Client: One arginine stands out on the patch our nanobody has to grip: it is the only basic residue there, in a crowd of glutamates and aspartates. The target is the HD/PDEase domain-containing protein from Mycobacteriales, perhaps just one domain of it.
Target sequence: MEYTARIDRAITTAAMAHDGQYRKVSGVPYVSHPIGVALITAQYTGNEDAVIAALFHDILEDVSPDIYSADRMRDEFGEHVTEIVANVSEIKSEGGRTRP
Starting nanobody: DVQLVESGGGLVQPGGSLRLSCAASGRTSSVLMMGWFRQAPGKEREFVVAITRSGRTYDAVSLEGRFTISRDNAKNTVYLQINSLRPEDTAVYYCASSGSLGERYAYIASAYRYWGQGTLVTVSS

The two are predicted to dock like this:
């Protein structure tokens, strides 16, 4: 999978959306988690939307809609990315546990 | 981009019940949370109840479980069942939608981007 301008914008978006958030145990900036998930996803697929959705997978739960909402995600990255992220978020919240 | 249309308001006696409806249309892919707020004359808009697309609900504790939200996925419609109505429930009831799934944003009116016109519920003897 190639590193595109769209992937670059997605990384920047995730970093800005999660700004000021940290992982509880390690204390590192929270965005390190979705970046790792995206890198793992990219090893198994060439689908850019899937990799971007991995970068964004915690945004709709953890980030204020004033900072970054589903409307903005749809407008900037499309309906497909937004639908994947929304579906993953709903599955996670049903379990009541944040995935590492 | 999203239109919300409420219906079902009206005049009821204390102890009665009402069912309000809210239908969403337009670019509904960003409609993740739908909620009900109410505003009595001279008061601030207050949270009543909300529901996510998967059916997870959030309630205002002060309303003692008298307000129940449900949804019909096929119709993009949410319903508010109001039971054991009291005069203090008299208000304009607003449907709203949010592009967030976060619990901490479910209760906050400013987190909801799209709003319906409101439907009046009057409870009087």
How does the starting design sit on that patch?

Consultant: That arginine is the target's Arg74, and in the model the binder surrounds it with three loops. In CDR1, Arg27 pairs with the target's Asp75, Ser30 hydrogen-bonds to Asp71 and Arg74, and Leu32 packs on Leu60, Ala70 and Ala86. In CDR2, Thr52 and Ser54 hydrogen-bond to Glu90, while Arg53 forms a salt bridge with Glu83. CDR3 lays its backbone along the target at Gly99, Leu101 and Gly102, and its Tyr105 packs on Val63, Ser64 and Pro65. Numbering is sequential along each chain, not an antibody scheme. Nothing here is measured in a laboratory: the structures are computed, and each effect is called from a structure prediction model's own score for the interface.

Client: The first candidate combines L32R in CDR1, T52D in CDR2 and G102Q in CDR3. How does it compare with the starting design, our first baseline?

Consultant: The modelled interaction gets much weaker, so the baseline stays. Leu32 sits on the greasy Leu60, Ala70 and Ala86, Thr52 bonds to Glu90, and Gly102 makes a backbone-to-backbone bond with Leu60. With the mutations, the model settles on no reliable placement, so no new contacts can be read. A likely factor is charge: Arg32 brings it to a greasy pocket, and Asp52 brings a negative one to Glu90. The three effects can't be separated.

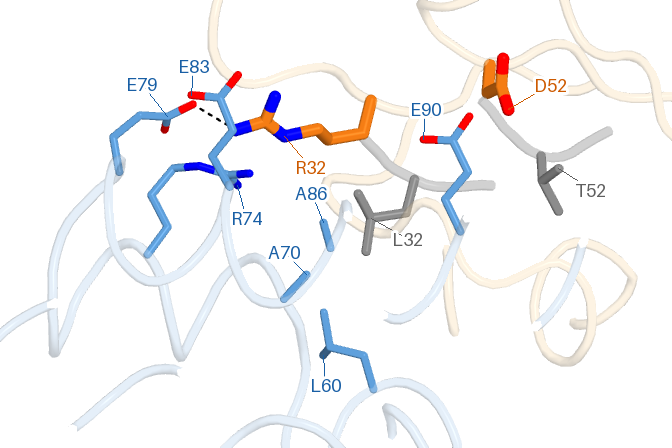
L32R and T52D, with the old side chains in gray, the new ones in orange, and target residues including Leu60, Ala70, Ala86 and Glu90 in blue. Only one of the repeated predictions is pictured each time, with dashes for its possible hydrogen bonds; the text goes by what most predictions agree on, which may be fewer bonds.

Client: Next, S30E in CDR1 with L101F in CDR3?

Consultant: A large predicted loss; the baseline is unchanged. Ser30 packs on the target's Ala70 and Asp71 and bonds to Asp71 and Arg74. Leu101 holds Leu60 through its backbone and packs on Glu90. The altered pair gives no dependable pose. Glu30 would add negative charge beside Asp71, which may hurt, but Phe101 could be equally responsible.

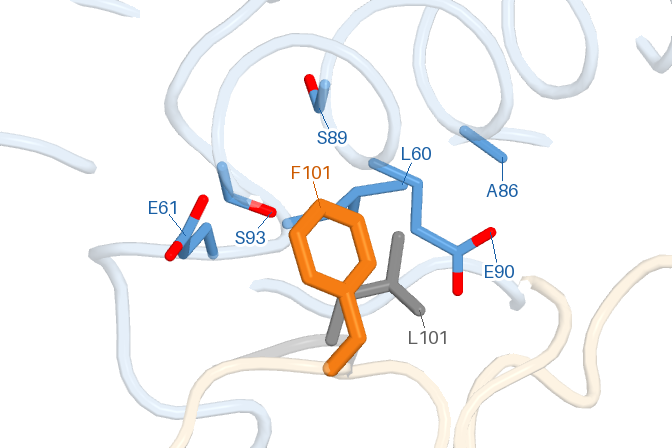
L101F near the target's Leu60, Ala86, Ser89 and Glu90.

Client: And L101F again, this time with G99M, also in CDR3?

Consultant: This candidate scores far below the baseline, which is kept. Gly99 makes a backbone-to-backbone bond with the target's Ala70, two positions before Leu101 does the same with Leu60. Once again the model finds no trustworthy arrangement. Both replacements are larger than the originals, so crowding along this strand of contacts is a reasonable suspicion, though neither mutation is tested alone.

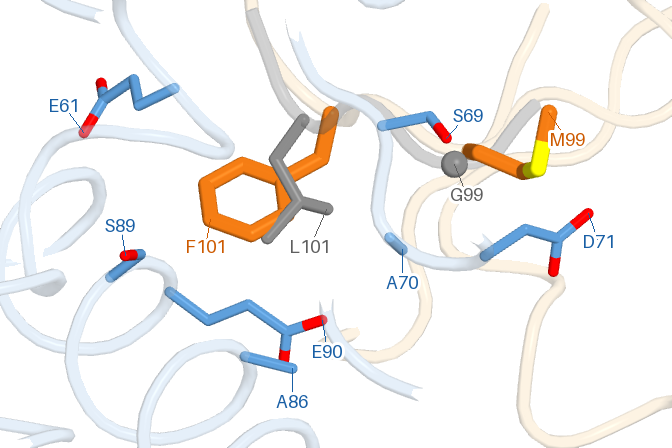
L101F and G99M near the target's Ala70, Asp71, Ala86 and Glu90.

Client: What about three milder swaps: L32I in CDR1, R56K in CDR2 and A111S in CDR3?

Consultant: Predicted affinity decreases, plainly but not drastically, and the baseline holds. Ile32 still packs on the target's Leu60 and Ala70 but loses Ala86. Arg56 only grazes Ser93 and Glu94, and Lys56 makes no lasting contact. Ser111 touches Pro65 more lightly than Ala111 does. Elsewhere, Arg104 loses its salt bridge with Asp62, while Ser29 and Ser30 gain some packing. Isoleucine's different shape may fill the pocket less well, but the loss belongs to the set.

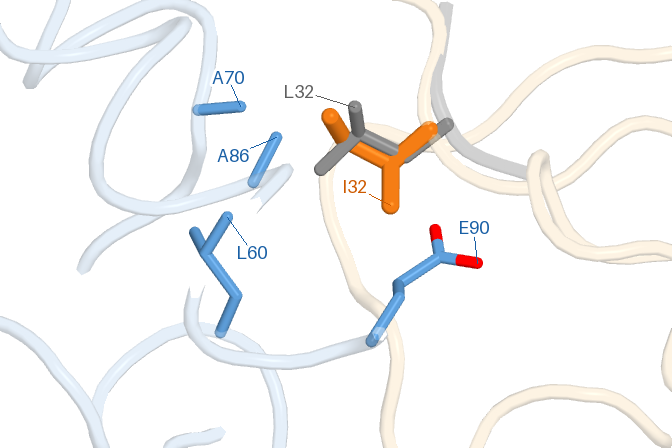
L32I near the target's Leu60, Ala70, Ala86 and Glu90.

Client: Now S54G in CDR2, with Y107R and S110N in CDR3?

Consultant: A predicted gain, so all three mutations are carried forward into a new baseline. Ser54 both bonds to and packs on the target's Glu90; Gly54 keeps a bond to it through its own backbone. Nearby, the binder's Arg56 now forms a salt bridge with Glu90 and packs on Ser93. Position 107 has no steady contact before or after, and position 110 merely brushes Asp66 in both versions. The new pairing of opposite charges at Arg56 may help, but the credit is shared.

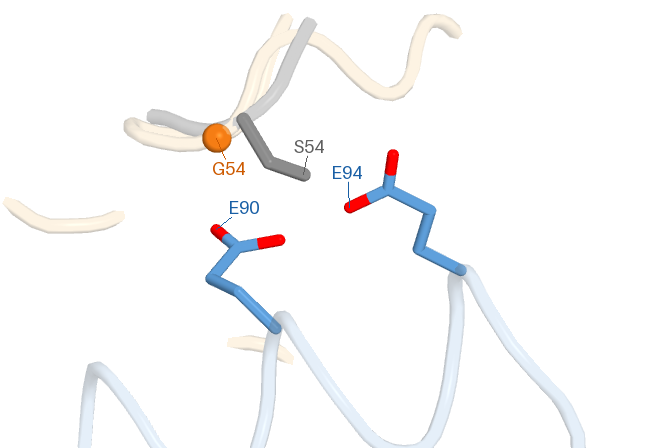
S54G near the target's Glu90 and Glu94.

Client: On that baseline, S30A in CDR1 and G102S in CDR3?

Consultant: Together they are predicted to be advantageous, and both join the baseline. Ala30 gives up the bonds to the target's Asp71 and Arg74 but still packs on Ala70 and Asp71. Ser102 keeps the backbone bond to Leu60, and its side chain adds a bond to the backbone of Glu61 and packs there. Tyr105 loses its bond to the backbone of Ser64. The contacts gained by Ser102 are a plausible source of the improvement, though the pair isn't split.

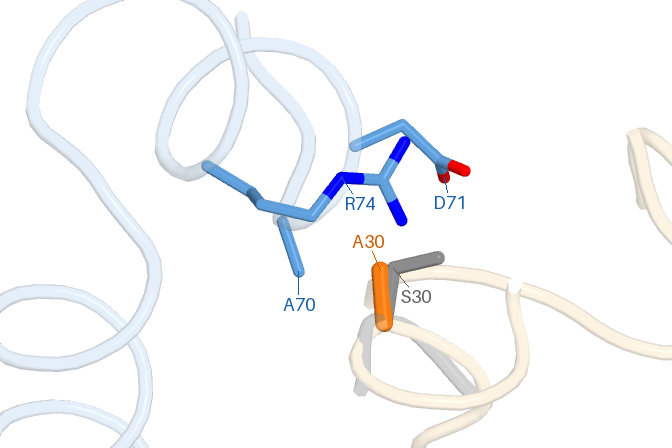
S30A near the target's Ala70, Asp71 and Arg74.

Client: Then R107G alone, at a CDR3 position altered earlier?

Consultant: It is tolerated: the score barely moves, and the baseline keeps Arg107. Neither residue has a steady contact with the target, which fits the neutral result. Even the swap from a long charged side chain to none at all seems to matter little here.

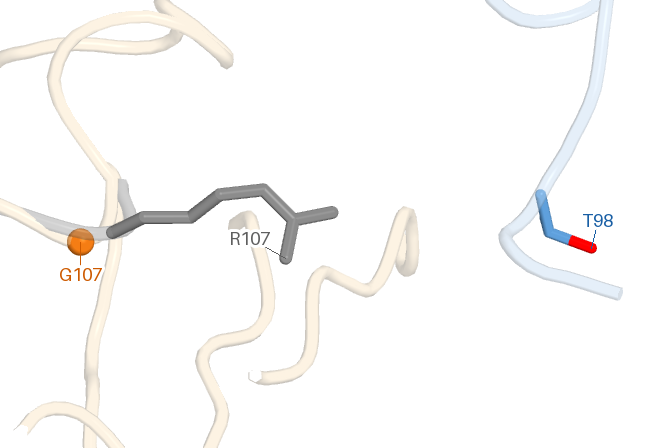
R107G, with the target's Thr98 as the nearest residue drawn.

Client: Y58Q in CDR2 with L101I in CDR3?

Consultant: The modelled interaction gets much weaker, and the baseline stands. Yet the pose survives. Ile101 keeps its backbone bond to the target's Leu60 and its packing on Leu60 and Glu90; it trades Ala86 for Glu61 and Ser89. Position 58 has no steady target contact either way. Such modest changes don't explain so large a drop, and the pair leaves the cause open.

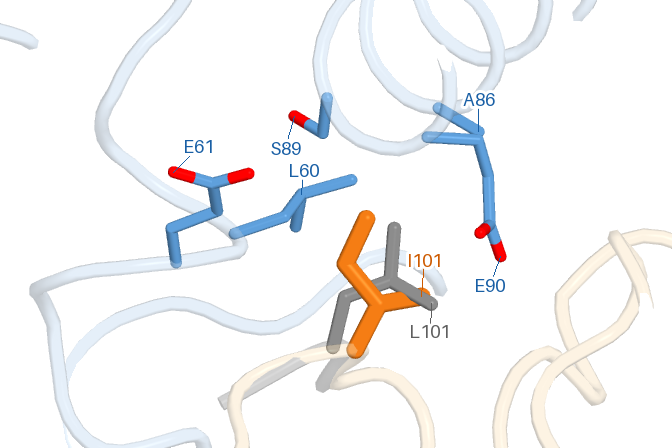
L101I near the target's Leu60, Glu61, Ala86, Ser89 and Glu90.

Client: I108E and R113D, both in CDR3?

Consultant: Predicted affinity decreases sharply, so neither is kept. Arg113 forms a salt bridge with the target's Asp71, while Ile108 makes no steady contact. The changed design has no reliable pose. Asp113 would replace an attraction to Asp71 with a repulsion, a sensible partial explanation, but Glu108 may also contribute.

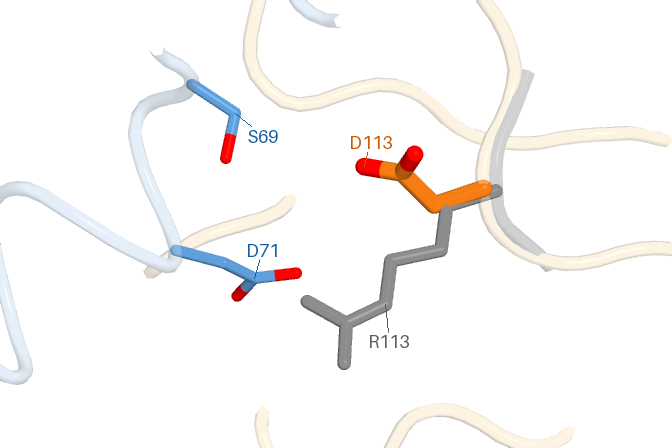
R113D near the target's Ser69 and Asp71.

Client: Two in CDR1, then: R27I and A30G?

Consultant: This pair is predicted to be badly damaging, and the baseline remains. Arg27 forms a salt bridge with the target's Asp75, despite lying close to the like-charged Arg74. Ala30 packs on Ala70 and Asp71. With both changed, the model can't place the binder confidently. Isoleucine has no charge to offer Asp75, which probably costs something; how much Gly30 adds is unknown.

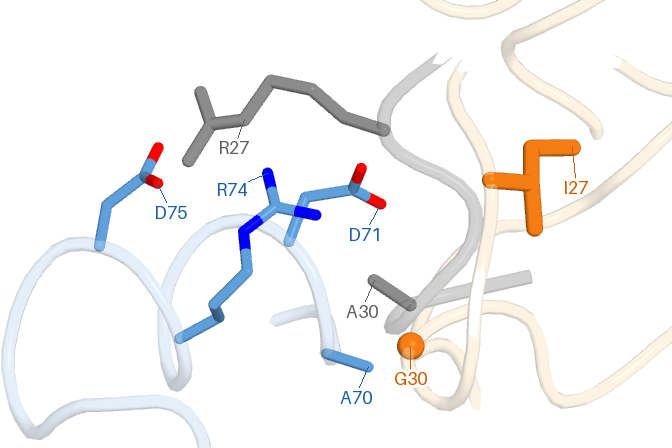
R27I and A30G, laid onto the earlier design's pose, near the target's Ala70, Asp71, Arg74 and Asp75.

Client: A30S, restoring the original serine, together with E103A in CDR3?

Consultant: It scores below the baseline, a plain loss, so Ala30 and Glu103 stay. Ser30 keeps the packing on the target's Ala70 and Asp71 and regains the bonds to Asp71 and Arg74. Position 103 has no steady contact in either version. On contacts alone this ought to look better, so they don't explain the result.

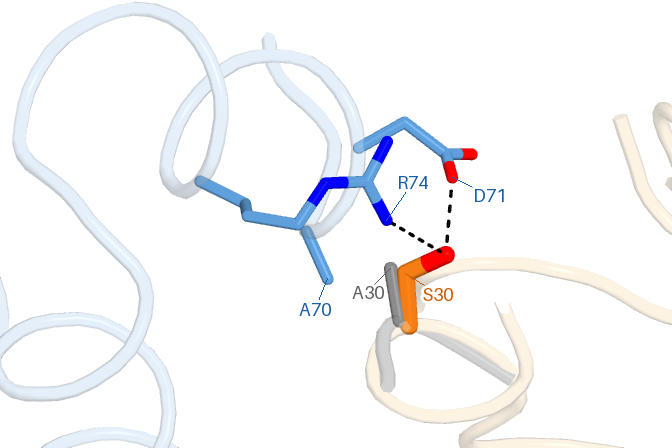
A30S near the target's Ala70, Asp71 and Arg74.

Client: A111G in CDR3, by itself?

Consultant: A predicted gain, and Gly111 enters the baseline. Ala111 packs on the target's Pro65, whereas Gly111 only skims it. Meanwhile Ser29 in CDR1 gains a bond to Arg74, and Arg53 in CDR2 loses one to Asn87. Because this mutation stands alone, the improvement is its own. Less bulk near Pro65 may let the loops settle better, but that is an inference.

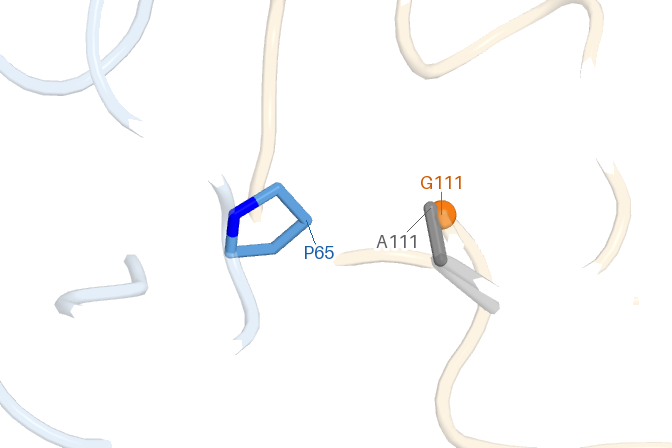
A111G near the target's Pro65.

Client: From there, A30S again, with R56S in CDR2 and N110A in CDR3?

Consultant: A large predicted loss, and the baseline is unchanged. Ser30 again bonds to the target's Asp71 and Arg74 while keeping its packing. Arg56, whose side chain bonds to the backbone of Ser93 and packs on that residue, gives way to a serine that hardly reaches it. Position 110 grazes Asp66 either way, and Arg53 gains a bond to Asn87. The shorter side chain at 56 is the clearest contact loss, though not a proven cause.

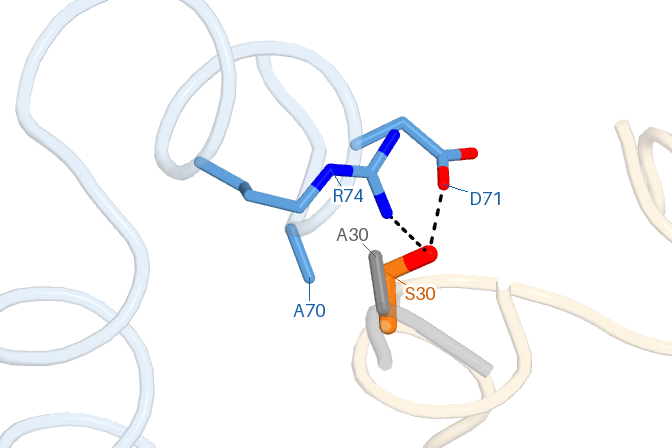
A30S near the target's Ala70, Asp71 and Arg74.

Client: Y105M and G111T, both in CDR3?

Consultant: The candidate scores far below the baseline, which stays in place. Met105 still packs on the target's Ser64 and Pro65, as Tyr105 does, and Thr111 touches Pro65 as lightly as Gly111. The contact list therefore doesn't account for the drop. Losing an aromatic ring beside a proline could matter, as could the added bulk at 111.

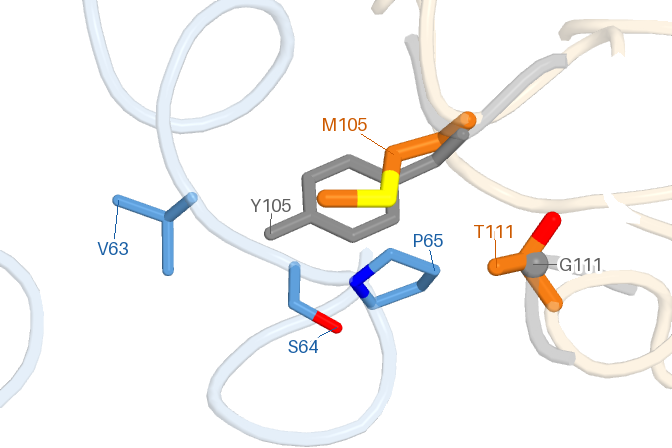
Y105M and G111T near the target's Val63, Ser64 and Pro65.

Client: R56S once more, now with G99D and R113K in CDR3?

Consultant: The modelled interaction gets much weaker; nothing is carried forward. In the baseline, Arg56 holds the target's Ser93, Gly99 bonds backbone-to-backbone with Ala70, and Arg113 by now only brushes Asp71. The changed design yields no dependable pose. Asp99 would bring negative charge close to Asp71, a likely handicap, but three mutations share the blame.

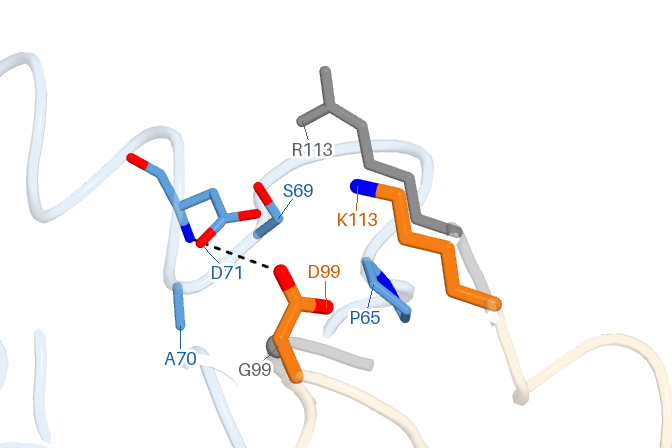
G99D and R113K near the target's Pro65, Ser69, Ala70 and Asp71.

Client: L32Y in CDR1, on its own?

Consultant: It is predicted to be severely damaging, and Leu32 stays. Leucine packs on the target's Leu60, Ala70 and Ala86; with tyrosine, the model no longer finds a reliable pose. Here the loss belongs to one mutation. Tyrosine is bulkier and carries a polar hydroxyl, so it probably suits this small greasy pocket poorly.

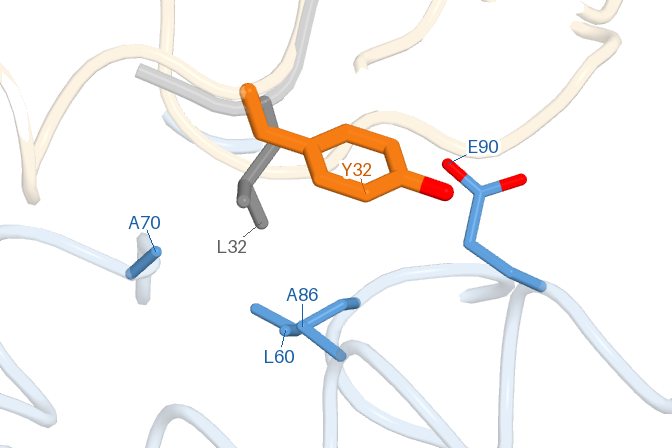
L32Y, laid onto the earlier design's pose, near the target's Leu60, Ala70, Ala86 and Glu90.

Client: A30S with G54S, which puts back both original serines?

Consultant: Predicted affinity decreases, a plain loss, and the baseline keeps Ala30 and Gly54. Ser30 regains its bonds to the target's Asp71 and Arg74. Ser54 packs on Glu90 and bonds to Glu94, but the backbone bond to Glu90 goes. Arg53 gains Asn87 and a salt bridge with Glu90, while Ser29 loses Arg74 and Thr52 loses Glu90. Gains and losses are mixed, so the contacts give no clear reason.

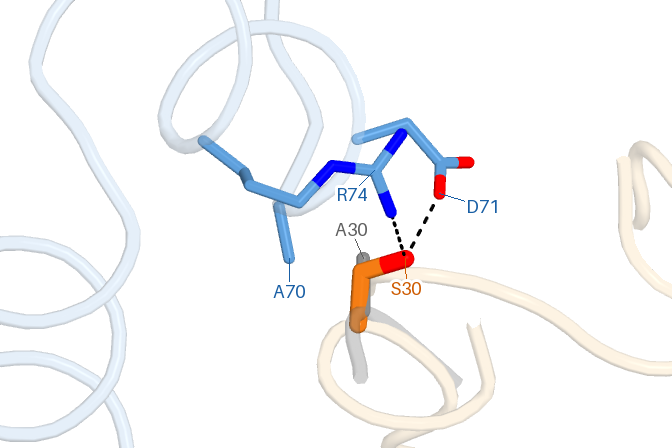
A30S near the target's Ala70, Asp71 and Arg74.

Client: A30D in CDR1, with G99K and N110R in CDR3?

Consultant: A large predicted loss leaves the baseline as it is. Ala30 packs on the target's Ala70 and Asp71, Gly99 bonds to Ala70 through its backbone, and Asn110 barely meets Asp66. No confident arrangement emerges for the new trio. Asp30 would sit near Asp71, where like charges repel, and Lys99 adds bulk where glycine has none; either could contribute.

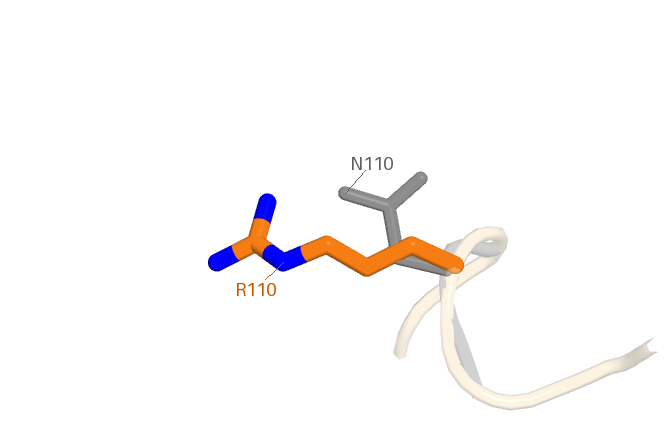
N110R, laid onto the earlier design's pose, with no target residue close enough to be drawn.

Client: And L101M, S102G and G111D, all in CDR3?

Consultant: This one scores far below the baseline, so all three are dropped. Met101 keeps its backbone bond to the target's Leu60 but swaps packing on Ala86 for Ser89. Gly102 loses the side-chain bond and packing at Glu61. Asp111 packs on Pro65 but lies close to the like-charged Asp66. Ser29 loses Arg74 and Thr52 loses Glu90, though Arg53 and Tyr105 pick up new bonds. Repulsion at Asp66 is one plausible cause among several.

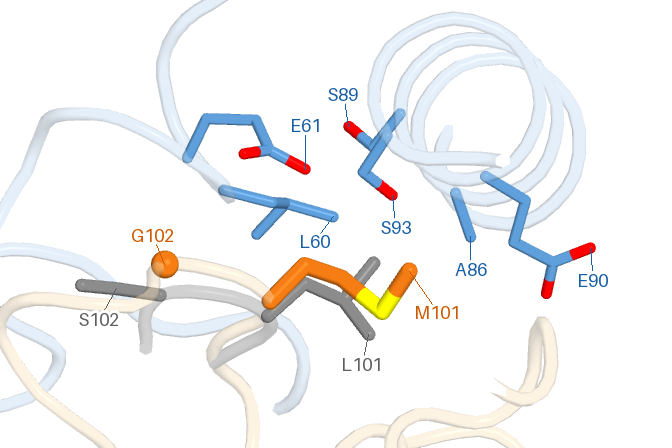
L101M and S102G near the target's Leu60, Glu61, Ala86, Ser89 and Glu90.

Client: Which design comes out on top?

Consultant: The baseline that includes A111G. Relative to the start it carries S30A, S54G, G102S, Y107R, S110N and A111G, and it scores far above the starting design, with a confident predicted interface. Whether it really binds is unknown.
Final sequence: DVQLVESGGGLVQPGGSLRLSCAASGRTSAVLMMGWFRQAPGKEREFVVAITRGGRTYDAVSLEGRFTISRDNAKNTVYLQINSLRPEDTAVYYCASSGSLSERYARIANGYRYWGQGTLVTVSS

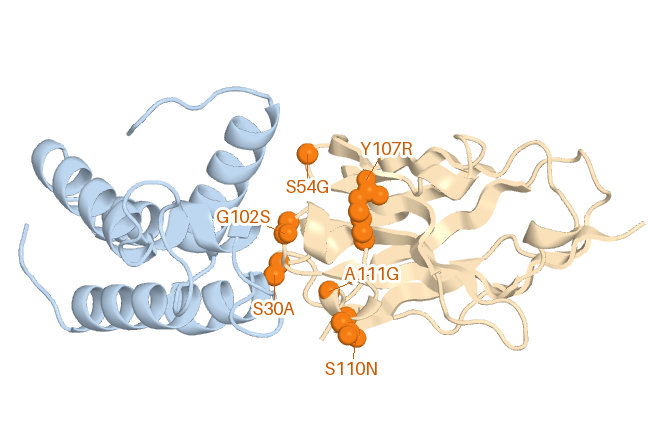
The whole final complex, target in pale blue and binder in pale orange, with the changed side chains as orange spheres.

Client: So what does this target want from a binder?

Consultant: The predictions favor a compact greasy residue at the centre, and leucine at 32 is the best supported. Tyrosine there fails alone, and arginine and isoleucine fail in company. Leucine also looks preferred at 101, where phenylalanine, isoleucine and methionine all appear in candidates with large losses, though never alone.

Small residues suit the tight stretches. Glycine at 111 is a gain in its own right; serine, threonine and aspartate there occur only in losing sets. Glycine at 99 is best left alone, since methionine, aspartate and lysine all come with large losses. Alanine at 30 is favored over serine despite making fewer bonds, a reminder that counting hydrogen bonds can mislead. Glycine at 54 and serine at 102 arrive in winning sets, and reversing either coincides with a loss, but their separate shares are unknown.

Around the acidic patch, the model favors arginine at 27, facing Asp75, and at 56, reaching Ser93. Arg53, paired with Glu83, is never varied. Tyrosine at 105 seems worth keeping against Ser64 and Pro65, on the evidence of one mixed candidate. Position 107 looks free to vary.

Above all, be wary of new acids facing this surface. Those at 30, 52, 99, 111 and 113 all sit in candidates with large predicted losses, though always alongside other mutations. Extra positive charge is no cure-all either: arginine at 32 or 110 and lysine at 99 also appear only in losing sets. The safest reading is to match charge where an acid is within reach, and otherwise keep the contact small and snug.